Student: The target is a response regulator from Alphaproteobacteria, possibly a single domain of it: MARVLVVDDEALIAMMLSDLLAEYGHETVGPAHSESQALELVASTRIDAAILDVTLGDHDCFGVAEALGRRGIPFAFATGHGVHAMPDAFRERITVSKPFDFEVVRKIVDELVAPAPF

The starting minibinder is: MSEEALERAEMIIRLMIKAKKRFLELIERLIEAGGEEAFREIEREMRRFSEWFSHNKEQLLEVLRQ

Tutor: All structures and binding changes here are computed predictions, not measurements.

Student: Binder M11 rests against target E23, Y24 and F102, while binder E51 grazes target P99. Quick sanity check on M11I/E51K: gain, loss, or wash?

Tutor: A predicted wash, so the starting design remains our template. I11 keeps target E23 and Y24 but loses F102, and K51 has no lasting contact. Binder H55 and N56 gain hydrogen bonds to the target backbone at P99 and F100, perhaps offsetting that loss.

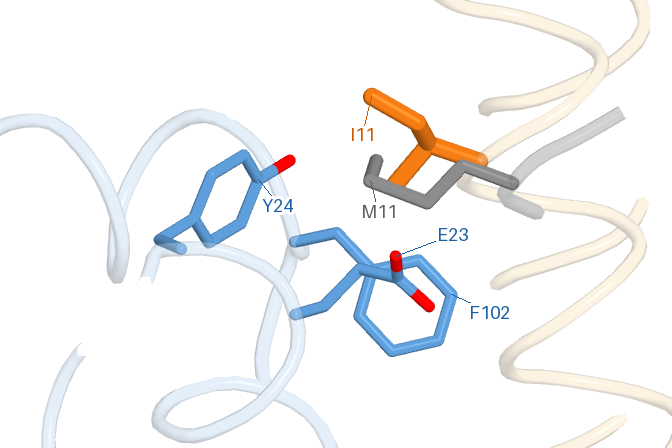
M11I near target E23, Y24 and F102, with the old side chain gray, the new one orange and target residues blue. Each close-up shows one of several predicted models, with close polar atoms joined by dashes; only those that persist from model to model count as bonds in the text.

Student: Binder R48 forms a salt bridge with target E10. Suppose R48H is introduced. What happens to binding?

Tutor: Probably little change, and the template stays. Histidine still touches E10 and hydrogen-bonds to it, which may substitute for the salt bridge.

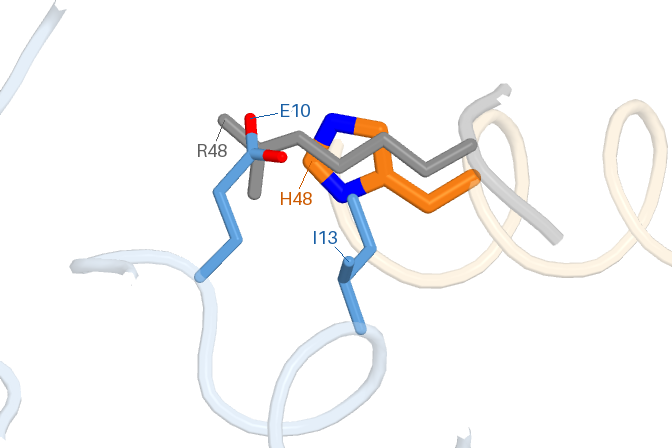
R48H beside target E10 and I13.

Student: Binder L15, in the first helix, lies against target D19, L20 and E23. Real talk, is L15I bad news for binding?

Tutor: Yes, predicted binding suffers. The variant has no reliable placement on the target. Isoleucine branches closer to the backbone, so it may fit poorly where leucine fits well.

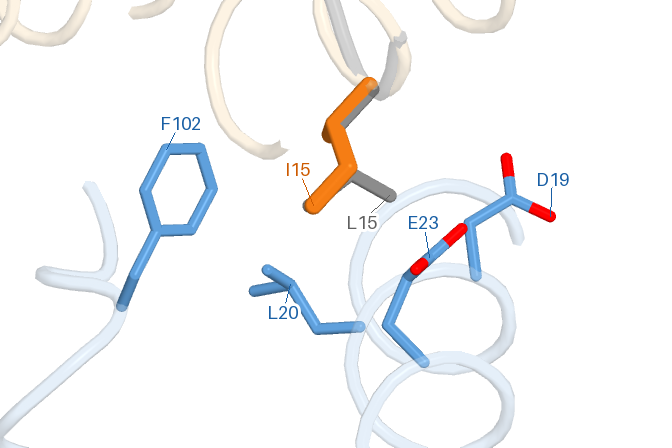
L15I with target D19, L20, E23 and F102.

Student: Binder E45, in the second helix, only brushes target L12. Is E45W a gain, loss, or wash?

Tutor: A predicted loss. The binding arrangement becomes uncertain, leaving no contacts to explain why. Tryptophan may be too bulky for this edge.

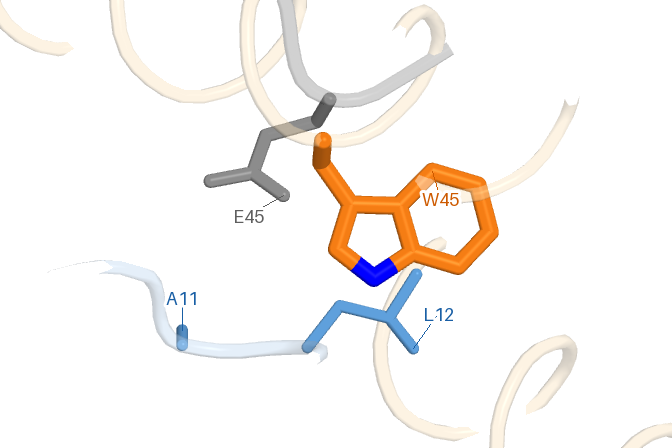
E45W near target A11 and L12.

Student: Binder R22 touches target M15 and forms a salt bridge with target D19. What would R22W do to binding?

Tutor: It would probably weaken. No dependable complex emerges, plausibly because a rigid, neutral ring cannot replace arginine's charge pairing.

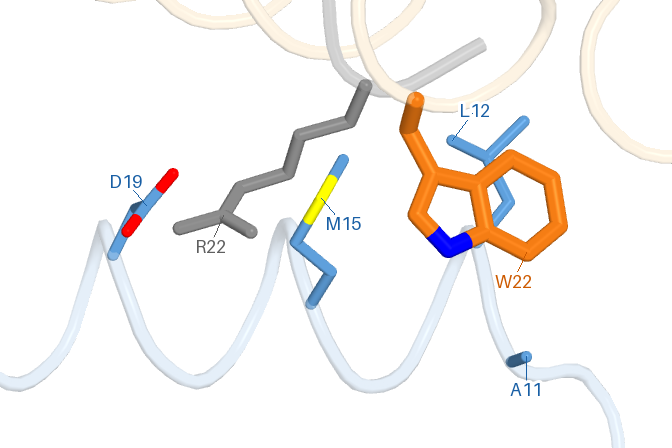
R22W with target A11, L12, M15 and D19.

Student: Binder I12 contacts target F102, and binder K18 contacts target D19. Is I12L/K18R bad news?

Tutor: No, the prediction is neutral, and neither swap is kept. Both positions hold their partners. R18 adds a salt bridge to target E23 while binder M11 loses target F102, so the effects may cancel.

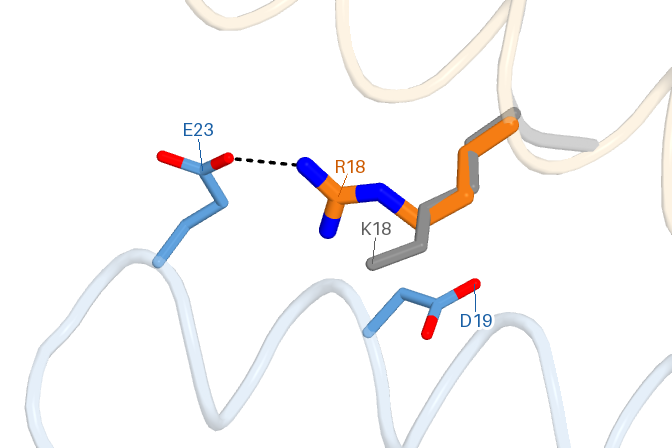
K18R beside target D19 and E23.

Student: Binder F53, in the second helix, makes no consistent target contact. Quick check on F53Q: gain, loss, or wash?

Tutor: A predicted gain, and this variant becomes the template. Q53 has no stable contact either, but neighbouring W52 now reaches target F100. The benefit may be indirect, through how that tryptophan settles.

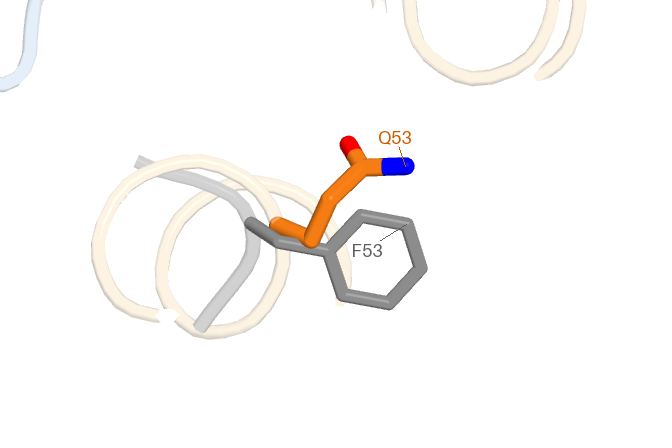
F53Q, with no target residue close enough to be drawn.

Student: Back to binder I12, against target F102. Suppose I12F goes in. What happens to binding?

Tutor: It probably weakens. F12 touches target F102 and E103, but binder M11 loses F102, and binder W52 shifts from target F100 to F102. The larger ring seems to disturb the surrounding packing.

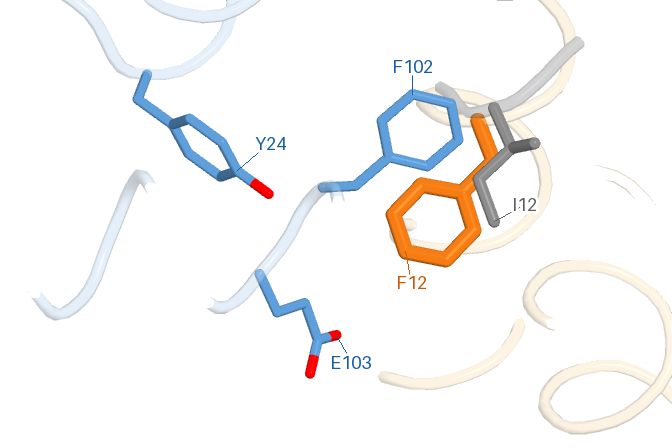
I12F with target Y24, F102 and E103.

Student: Binder M11 still meets target E23, Y24 and F102. Real talk, is M11Q bad news?

Tutor: Yes, modelled binding drops. Q11 loses target F102, but so does isoleucine in the neutral M11I/E51K, so glutamine's polarity beside aromatic rings may matter more. Elsewhere, binder R8 pairs with target E103 while approaching the like-charged target R106, and binder E51 meets target P99.

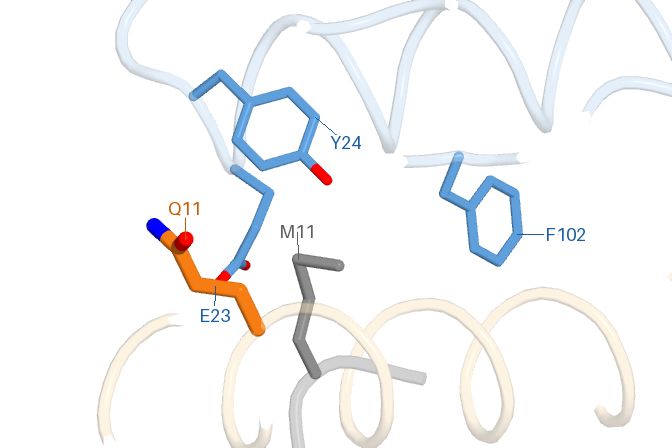
M11Q beside target E23, Y24 and F102.

Student: In this template, binder H55 leans on target P99 and hydrogen-bonds to target D101 and the F100 backbone. H55M: gain, loss, or wash?

Tutor: A large predicted loss, with no trustworthy docking arrangement. Methionine cannot reproduce those hydrogen bonds, which suggests this target loop favors a polar partner here.

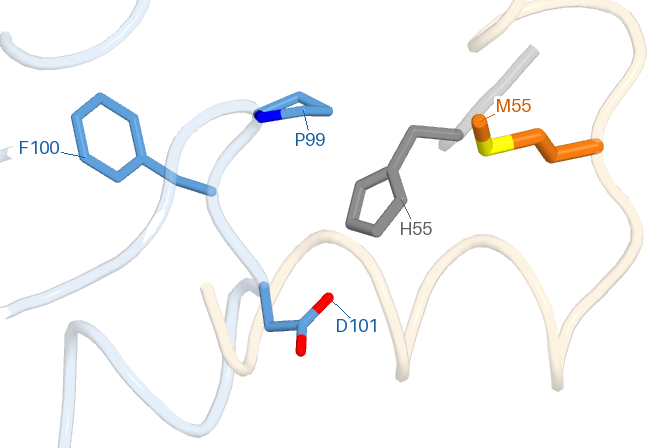
H55M laid onto the earlier design's pose, with target P99, F100 and D101.

Student: Binder K18 touches target D19 and now pairs with E23, while binder N56 meets target F102. What would K18R/N56A do to binding?

Tutor: It would likely improve greatly, and both swaps enter the template. R18 makes its salt bridge with D19, A56 keeps F102, and binder W52 trades target P99 and F100 for F102. Alanine favors helices and may leave the tryptophan room, but neither swap appears alone, so the credit stays with the pair.

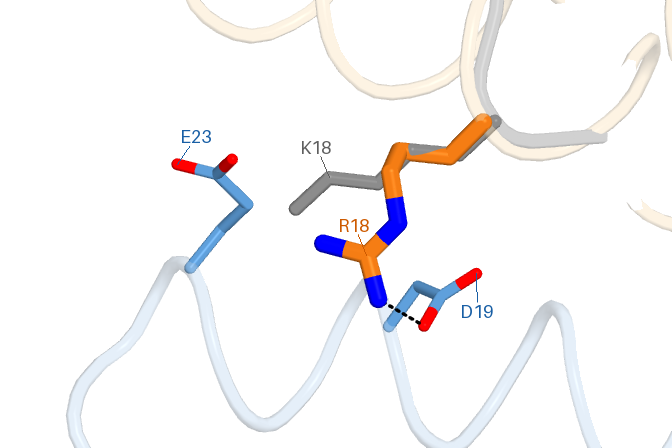
K18R with target D19 and E23.

Student: Binder L15 now sits among target D19, L20, E23 and F102. Is L15V bad news?

Tutor: Yes, predicted binding suffers badly. Valine keeps E23 and F102 but loses D19 and L20. Together with L15I, this suggests the site needs leucine's reach and shape.

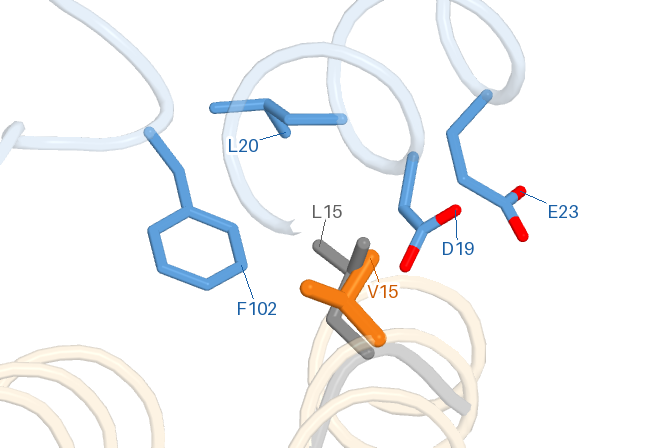
L15V amid target D19, L20, E23 and F102.

Student: Binder F23 rests on target L12. Sanity check on F23V: gain, loss, or wash?

Tutor: A computed wash, so F23 stays. Valine still reaches L12, suggesting this hydrophobic contact needs no ring.

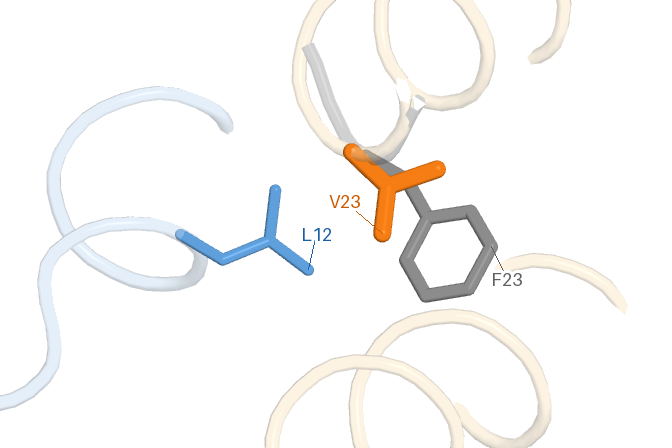
F23V beside target L12.

Student: With binder F23 on target L12 and binder H55 on target P99, suppose F23W/H55N is introduced. What happens to binding?

Tutor: Probably very little, and the template is unchanged. W23 keeps L12, while N55 keeps P99 and hydrogen-bonds to the target's F100 backbone. Asparagine may supply the polarity methionine lacks, though the paired swaps could mask each other.

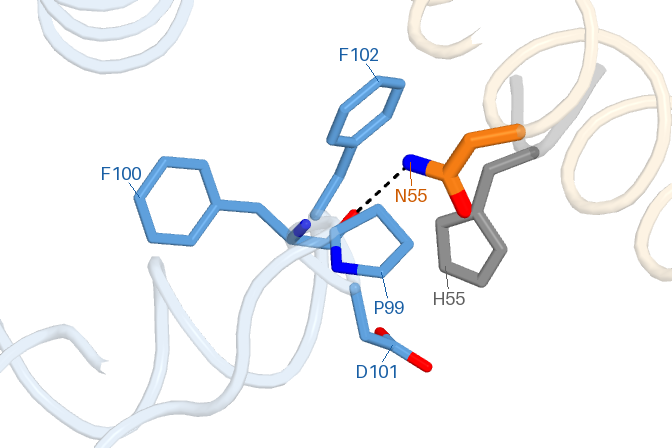
H55N with target P99, F100, D101 and F102.

Student: Binder Q59 lies against target F102 and hydrogen-bonds to the backbone there and at F100. Real talk, is Q59W bad news?

Tutor: Yes, expected binding falls sharply, and the binder finds no convincing position. Tryptophan probably crowds the loop and cannot mimic an amide that both donates and accepts hydrogen bonds.

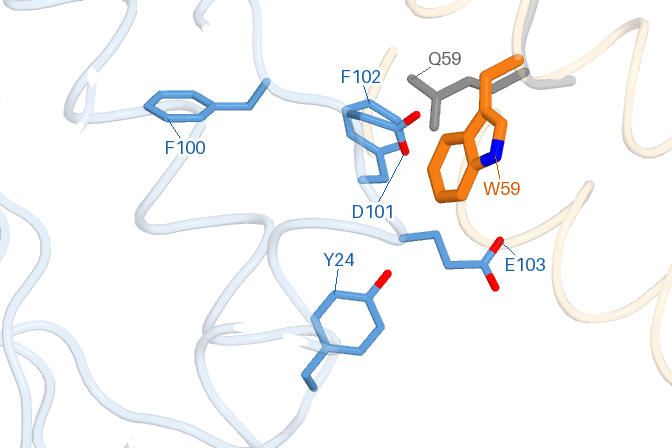
Q59W near target Y24, F100, D101, F102 and E103.

Student: Binder R48 still has its salt bridge to target E10. R48I: gain, loss, or wash?

Tutor: A predicted gain, and it joins the template. I48 touches target E10, L12 and I13. The added hydrophobic packing apparently outweighs both the lost bridge and binder E45 now lying near the similarly negative E10.

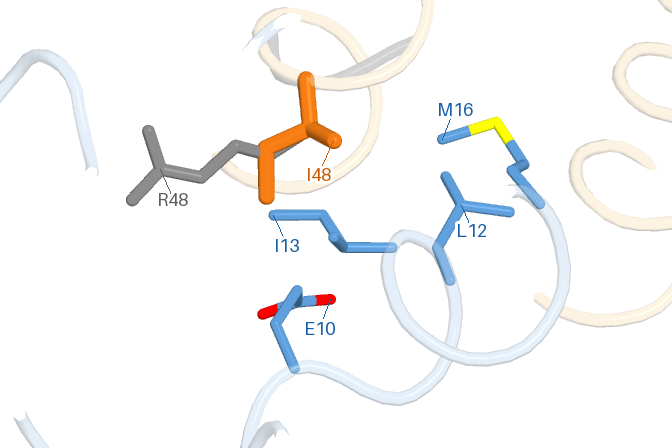
R48I with target E10, L12, I13 and M16.

Student: Which design comes out best overall?

Tutor: The one carrying K18R/R48I/F53Q/N56A, predicted to bind far better than the start, with a confidently modelled interface: MSEEALERAEMIIRLMIRAKKRFLELIERLIEAGGEEAFREIEREMRIFSEWQSHAKEQLLEVLRQ

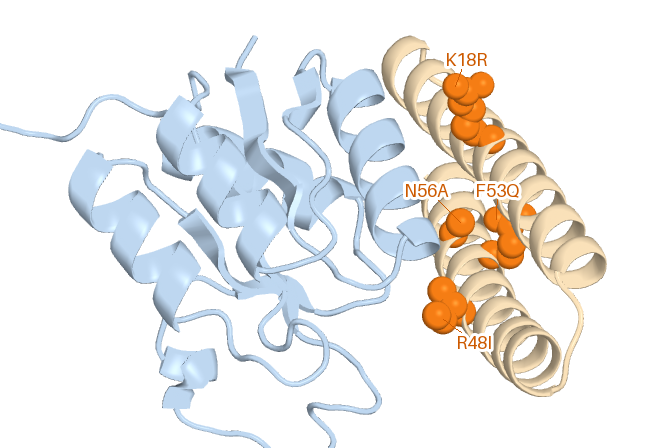
The final complex, target pale blue and binder pale orange, with side chains that differ from the start as orange spheres.

Student: So what does this target want from a binder?

Tutor: The predictions favor a closely fitted hydrophobic centre. On the binder's first helix, that means leucine at 15 against target L20 and F102, with nonpolar side chains of moderate size at 11 and 12. On the second, I48 covers target L12 and I13, and W52 spans target M16, F100 and F102. Glutamine is favored at binder position 53, apparently indirectly, and alanine at 56 together with arginine at 18.

Around that centre, they favor polar partners: binder R18 and R22 facing the acidic target D19, and hydrogen-bonding side chains at binder 55 and 59 along the target loop around F100. Binder position 23 appears tolerant of different hydrophobic sizes.

They disfavor isoleucine or valine at binder 15, glutamine at 11, phenylalanine at 12, methionine at 55, and tryptophan at 22, 45 or 59. Trading a polar contact for a hydrophobic one seems to pay only where the new side chain fits a nonpolar patch, as at 48.